Mutating a nanobody against an archaeal YCII-related protein

The target, a YCII-related domain-containing protein from a Nitrososphaeria archaeon: MGMEQHYYVVILEPVGDQSEAAKHRAEHLAYLEEQKRRGKLLLGGRFTDGSGGMYILLVSDRTEAEEIANKDPYCRLGFRAPKIKEWERTF

The starting nanobody: DVQLVESGGGLVQPGGSLRLSCAASGRTDSIAIMGWFRQAPGKEREFVVAINRYGYAADAVSLEGRFTISRDNAKNTVYLQINSLRPEDTAVYYCASGALMIGESGRYSLDADYWGQGTLVTVSS

In silico complex, binder last:
Amino acid sequence: MGMEQHYYVVILEPVGDQSEAAKHRAEHLAYLEEQKRRGKLLLGGRFTDGSGGMYILLVSDRTEAEEIANKDPYCRLGFRAPKIKEWERTF
Amino acid sequence: DVQLVESGGGLVQPGGSLRLSCAASGRTDSIAIMGWFRQAPGKEREFVVAINRYGYAADAVSLEGRFTISRDNAKNTVYLQINSLRPEDTAVYYCASGALMIGESGRYSLDADYWGQGTLVTVSS
């Protein structure tokens, strides 16, 4: 019964124009900071071409990754759609 | 405590058009994304399109723009305009609300928390 953790890459794909999403950036960042404090989020950032962002989760399973992604204000409000891939860390 | 009620289904000719409606009631402040699925006889239910509160839509690529969703936030209602109807569009159309995601195929999907009871669209000659 040890807790096994797995890595998940979450890519936040924009849905339509993002000008309204900008008003919710502080809420989005606060949500991610909370996930980082909980040890769930390892790295997060924006793509430099403006095409969205991504973060890496360390969580127990895909269901937990999906729950975290769907509660992100950007996803909950429908500005972004998460694409989630399990990832095996090599380095 | 969200109820979704579809209307507007019926019998139409090939090449015709139809507009479906879905009215949400109850705790509608929790509904950010509304959309549509359909289920043809003998087939799995498939995602059609969803729309967020700000009017931006995510659709199934296979429907090639024949389906247009719109939203009236004051009435908590979404509409699905179906144009150039074909016999293969015959299905029960379900309104749904939930979380928008991108699946492994790269296509949009909706992980629905709430479902309507459906409205039948029949396309016949």

The site takes in the target's loop from Val15 to Gln18, helical residues such as Glu20, Asn70 and Leu77, and a turn at Gly78 and Phe79 that leads into the strand carrying Ala81, Pro82 and Lys83. The nanobody approaches with Ala32 and Ile33 of CDR1, Asn52, Tyr54 and Tyr56 of CDR2, and CDR3 residues 99 to 102 and Tyr108. Numbering is sequential along each chain.

Nothing here is measured: all structures and effects on binding are computed. Every mutation is in the nanobody, and each mutant is made from and compared with the template, the best design so far.

Y54W/L100F ranks better than the start and becomes the template. Trp54 keeps the tyrosine's packing on target Glu20 and Phe79 and adds Leu77. Phe100 lies on target Val15 and Ala81, as the leucine did, and also reaches Gly78, whose lack of a side chain leaves room for a flat ring. Either extension could explain the gain.

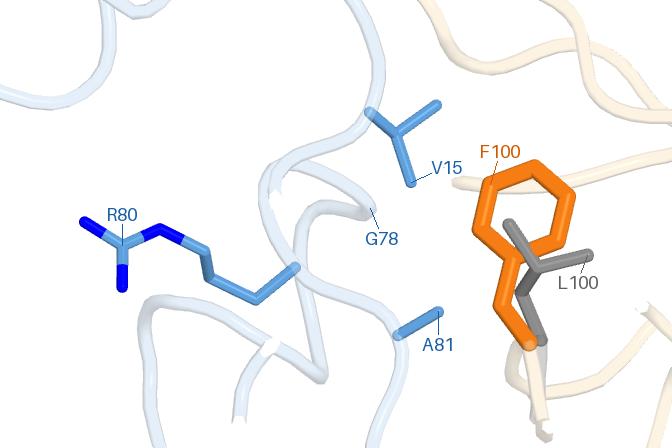
L100F beside target Val15, Gly78 and Ala81, with the old side chain gray, the new one orange and the target's residues blue. Dashes in these pictures mark polar contacts in a single prediction; a bond that most other predictions lack is treated as absent in the text.

With A32Y, computed binding drops sharply. Ala32 sits against target Leu77, and the tyrosine mutant has no reliable pose. The likely reading is that a ring is too bulky for this spot.

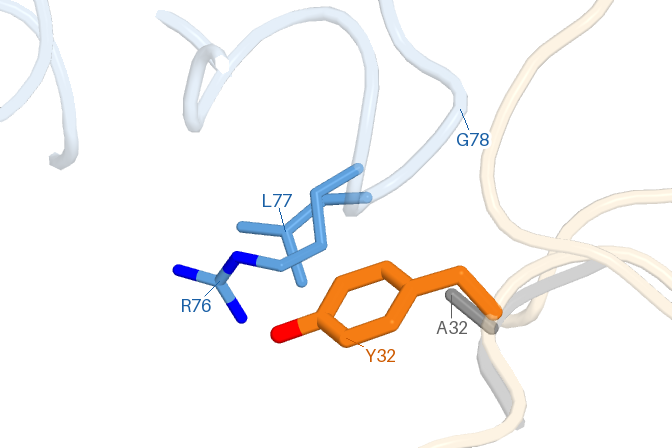
A32Y, laid onto the template's pose, near target Arg76, Leu77 and Gly78.

I102L/D111G ranks far worse. Leu102 retains the isoleucine's packing on target Glu13, Ala81 and Lys83 and its main-chain hydrogen bond to Pro82. Gly111 gives up the aspartate's hydrogen bond to target Asn70, but also removes a negative charge near Glu66. These contacts hardly explain so large a fall; a more flexible CDR3 is one possibility.

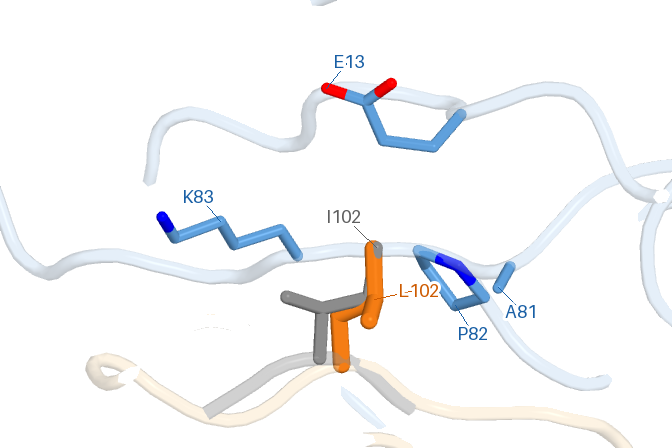
I102L among target Glu13, Ala81, Pro82 and Lys83.

I102V leaves the ranking about where it is, and the template stays. The shorter valine loses target Glu13, and the nanobody's Met101 slips off Pro82, but packing on Ala81 and Lys83 and the main-chain bond survive. Isoleucine's extra carbon seems dispensable.

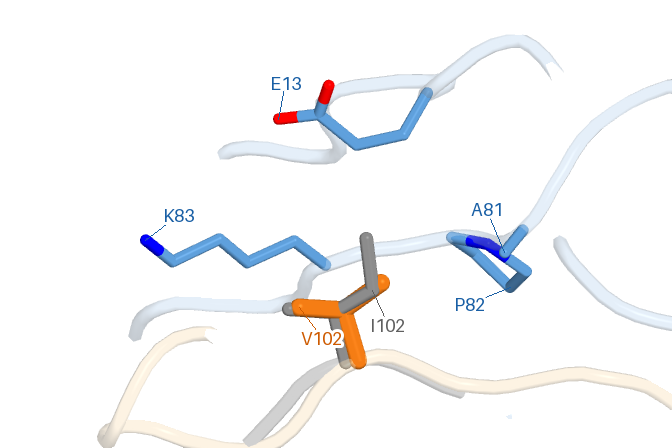
I102V with target Glu13, Ala81, Pro82 and Lys83.

Y56R/F100Y sends computed binding far down, and no pose can be trusted. Tyr56 had covered target Val15, Gly16 and Asp17, and Phe100 the largely nonpolar patch at Val15, Gly78 and Ala81. A flexible charged chain on the loop or a hydroxyl buried in the patch could be responsible.

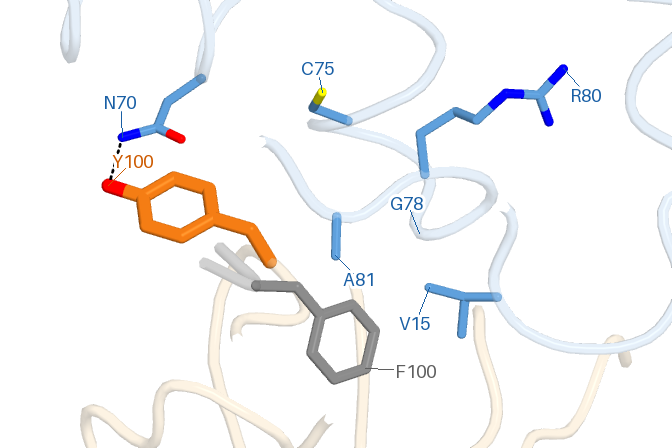
F100Y near target Val15, Gly78 and Ala81.

A32D/A99H/G103Y also ranks far worse, with no dependable pose. It puts a charge where Ala32 met target Leu77, a ring where Ala99 met target Asn70, and a tyrosine in place of a glycine that had no lasting contact. Crowding is plausible, but no single mutation can be blamed.

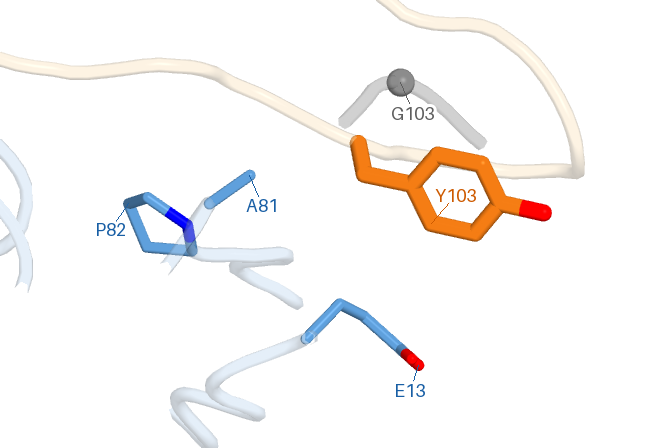
G103Y, laid onto the template's pose, near target Glu13, Ala81 and Pro82.

Y56I/A57R/I102V comes out level with the template and is not kept. Ile56 holds target Val15 and trades Gly16 and Asp17 for Phe79. Arg57 only grazes Val15, as the alanine did, and Val102 again gives up Glu13 while staying on the strand. Nearby contacts shuffle, with nanobody Trp54 reaching target His24. Position 56 apparently does not need a ring.

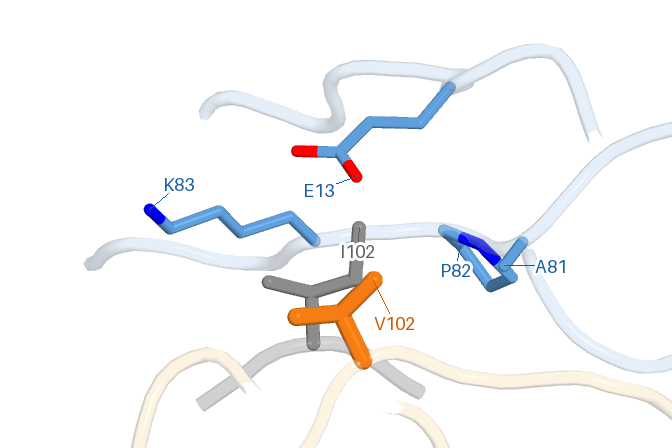
I102V, within the triple mutant, beside target Glu13, Ala81, Pro82 and Lys83.

For W54I/F100S, computed binding goes steeply down and the pose becomes uncertain. Both aromatics are gone, one from target Glu20, Leu77 and Phe79, the other from Val15, Gly78 and Ala81. The smaller replacements probably leave too much of that surface uncovered.

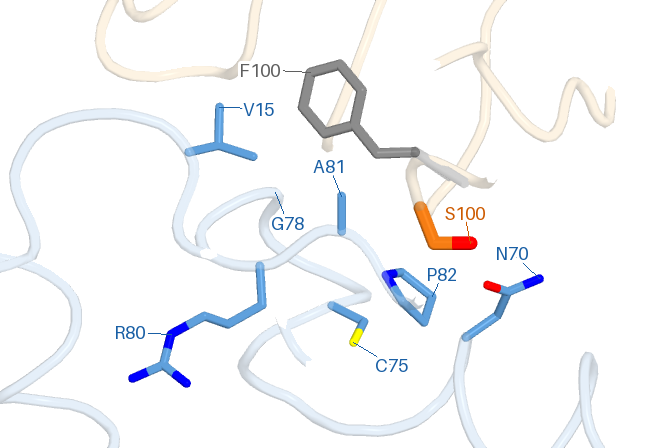
F100S, laid onto the template's pose, with target Val15, Gly78 and Ala81.

D111N ranks better and is carried forward. Asp111 hydrogen-bonded to target Asn70 but sat close to the like charge of Glu66; Asn111 only brushes the two. Since the design improves without that bond, relief of repulsion is the likely cause. Glycine also removed the charge, in a mutant that fared badly, but it came with I102L and lacks asparagine's shape.

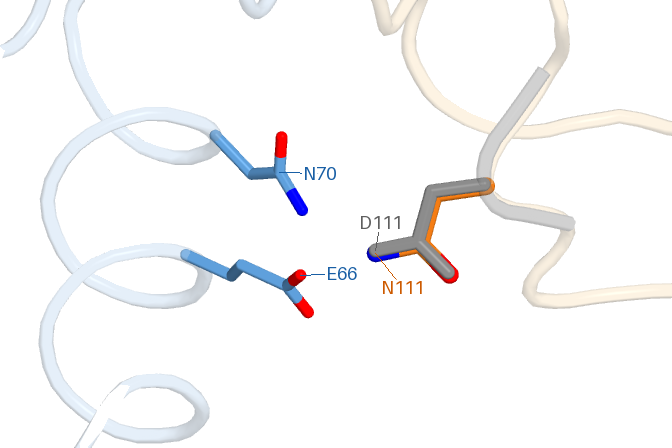
D111N beside target Glu66 and Asn70.

N52R/Y56F/M101R ranks far below the new template and yields no credible pose. Asn52 had hydrogen-bonded to the backbone of target Gly78, and Met101 had packed on Glu66, Pro82 and Ile84. Long charged side chains may fit neither place, and the cost of removing the hydroxyl from Tyr56, on the target's Val15 loop, cannot be separated out.

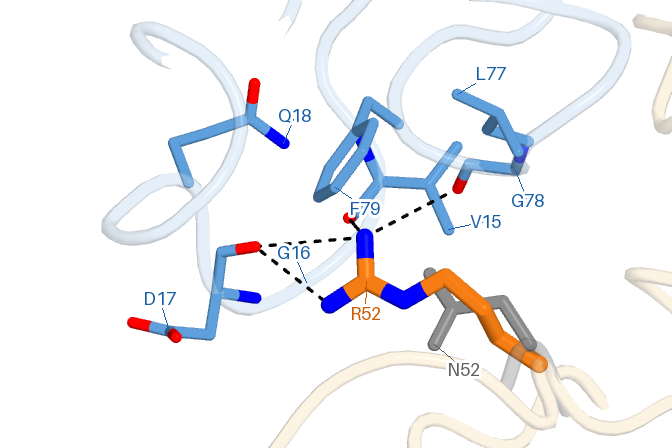
N52R near target Leu77, Gly78, Phe79 and the loop from Val15 to Gln18.

A57T lowers computed binding. Alanine and threonine both make only glancing contact with target Val15, so the interface offers no explanation. A branched side chain might disturb CDR2 itself.

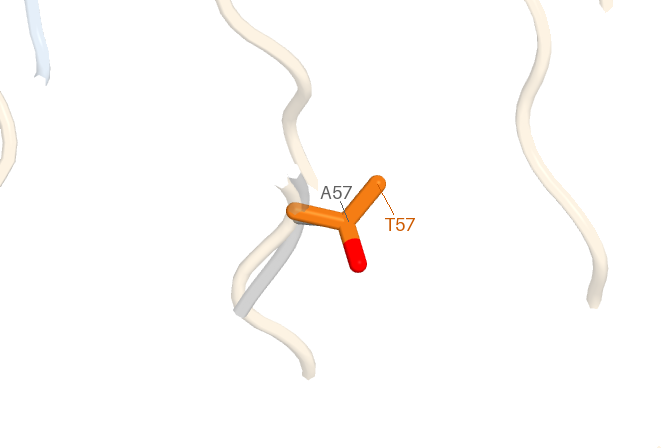
A57T, with no target residue close enough to be drawn.

F100Y/E104L/Y108H ranks far worse. Tyr100 covers the same target residues as the phenylalanine, but Leu104 forfeits the glutamate's salt bridge to target Lys85, and His108 only skims Ala81, on which Tyr108 packed. These losses could suffice, although both mutants carrying Tyr100 have done poorly.

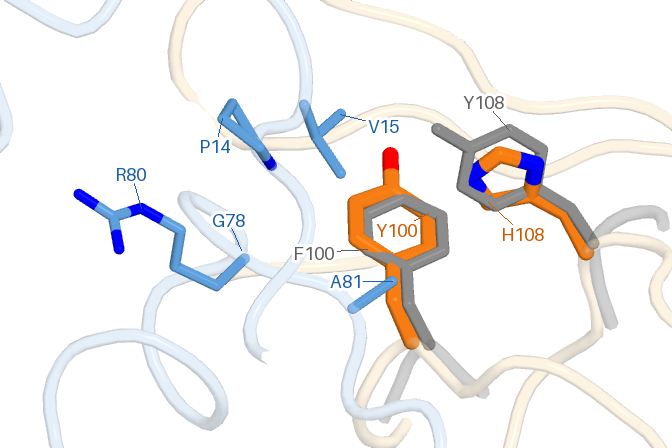
F100Y and Y108H with target Pro14, Val15, Gly78 and Ala81.

Computed binding goes up with W54F/Y56N/G103T, which becomes the template. Phe54 stays on target Glu20 and Phe79, giving up Leu77 and the tryptophan's hydrogen bond to Glu20. Where Tyr56 simply lay on the target loop, Asn56 hydrogen-bonds to the backbone of Val15 and Asp17 and packs on Val15 and Phe79. Thr103, like the glycine, has no stable contact.

Elsewhere, the nanobody's Asn52 gains a bond to the backbone of target Leu77, and its Tyr108 gains one to that of Pro14 and packs on Glu13, while Ile33, Ala99 and Met101 shed some packing. A closer fit to exposed backbone may be the benefit, though the mutations share the credit.

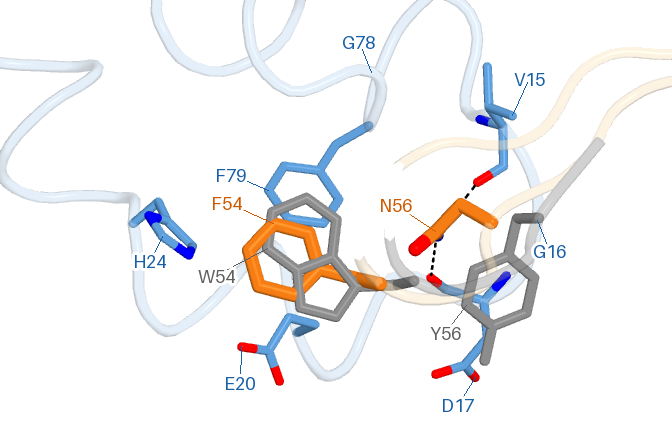
Y56N and W54F with target Val15, Gly16, Asp17, Glu20 and Phe79.

I33S/N52H ranks worse. Ser33 no longer holds target Gly78, and His52 swaps the asparagine's backbone bonds to Leu77 and Gly78 for one to Arg76. The nanobody's Phe54 also comes off target Glu20 and Phe79, suggesting that CDR2 has been displaced.

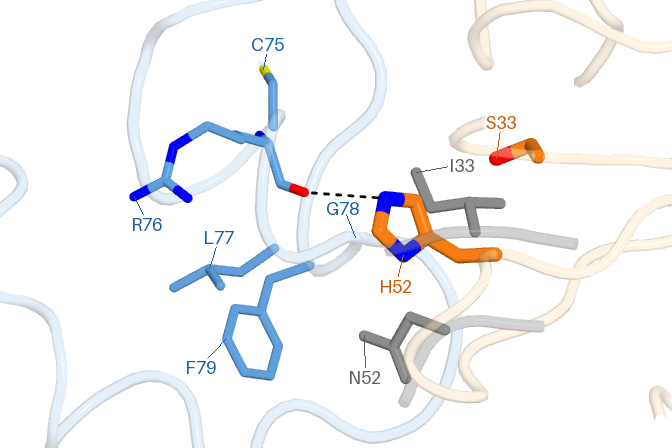
N52H and I33S near target Arg76, Leu77, Gly78 and Phe79.

N52L/F54A brings a large fall in computed binding. Leu52 still touches target Gly78, but its side chain cannot hydrogen-bond, and Ala54 reaches neither Glu20 nor Phe79. The nanobody's Asn56 loses its bonds to the target loop as well. CDR2 seems to let go, and a new salt bridge from nanobody Glu104 to target Arg62 does not compensate.

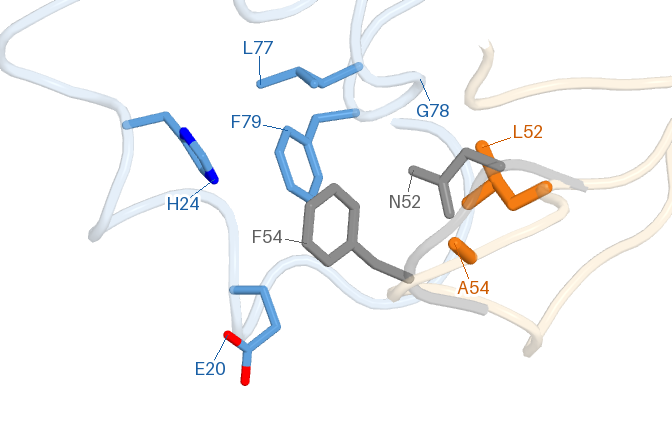
N52L and F54A with target Glu20, Leu77, Gly78 and Phe79.

F54I/N56P/F100I likewise ranks far worse. Ile54 still packs on target Glu20 and Phe79 and adds Asp17, but Pro56 has no hydrogen-bond donor and scarcely meets the loop, while Ile100 keeps only Ala81. Nanobody Tyr108 loses its bond to target Pro14. The shared neighbour Val15 is now off both positions 56 and 100, which may matter.

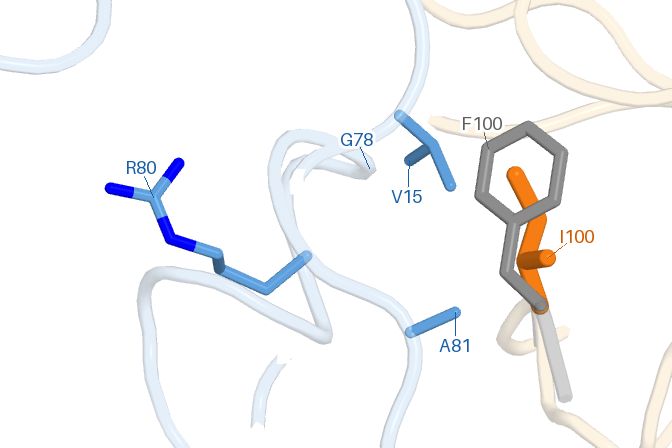
F100I beside target Val15, Gly78 and Ala81.

N56D makes no real difference to computed binding, so the asparagine stays. Asp56 packs on target Val15 and Gly16 without the bonds to the Val15 and Asp17 backbone, while nanobody Ile102 regains its main-chain bond to target Pro82. Unless that offsets the loss, the asparagine's bonds are worth less than they appear.

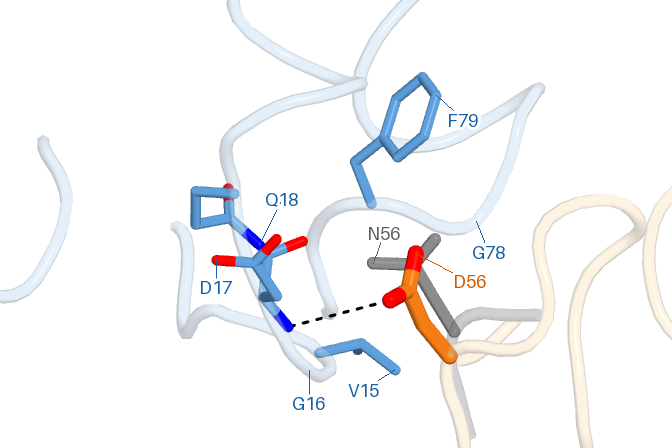
N56D with target Val15, Gly16, Asp17 and Phe79.

A32V/A57R ranks worse. Val32 packs on target Leu77, which the alanine now only brushes, and Arg57 remains marginal at Val15. Nanobody Tyr108 loses its packing on target Glu13 and Val15. Arg57 was tolerated in another combination, so suspicion leans toward bulk at 32, without proof.

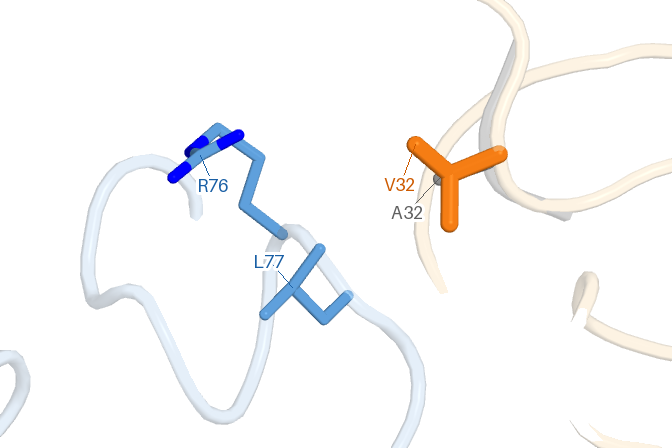
A32V beside target Arg76 and Leu77.

The best design overall is the template left by W54F/Y56N/G103T. It carries Y54F/Y56N/L100F/G103T/D111N relative to the start, ranks far better, and has a confidently predicted interface.

Its sequence: DVQLVESGGGLVQPGGSLRLSCAASGRTDSIAIMGWFRQAPGKEREFVVAINRFGNAADAVSLEGRFTISRDNAKNTVYLQINSLRPEDTAVYYCASGAFMITESGRYSLNADYWGQGTLVTVSS

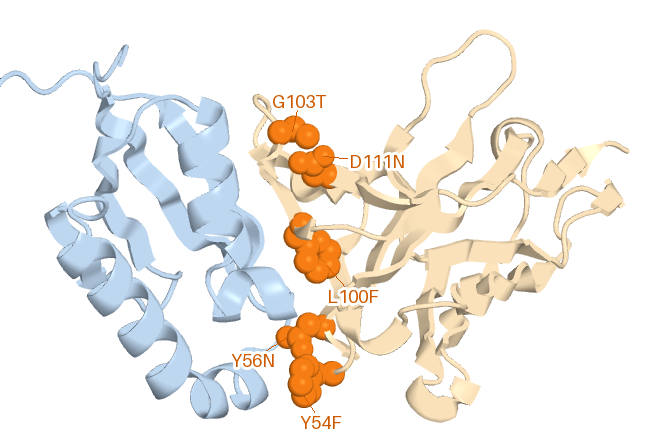
The final complex, with the target pale blue, the nanobody pale orange and the side chains that differ from the start as orange spheres.

For this target, the predictions favor nonpolar cover beside polar contacts to exposed backbone. In CDR3, that means phenylalanine at 100 over target Val15, Gly78 and Ala81, isoleucine or valine at 102 on Ala81 and Lys83, and tyrosine at 108 near Glu13 and Pro14. Position 111 does better with asparagine than with an acid facing target Glu66. In CDR2, the favored residues are asparagine at 52 for the backbone of target Leu77 and Gly78, and an aromatic at 54 against Glu20 and Phe79. Position 56 is more forgiving: asparagine, aspartate and isoleucine all serve while packing on target Val15. In CDR1, Ile33 rests on target Gly78.

The clearest things to avoid are a large ring at 32 and threonine at 57, each unfavorable alone. Replacing Asn52, stripping the ring from 54, putting tyrosine, serine or isoleucine at 100, and placing glycine at 111 also go with poorer predicted binding, though only ever alongside other mutations.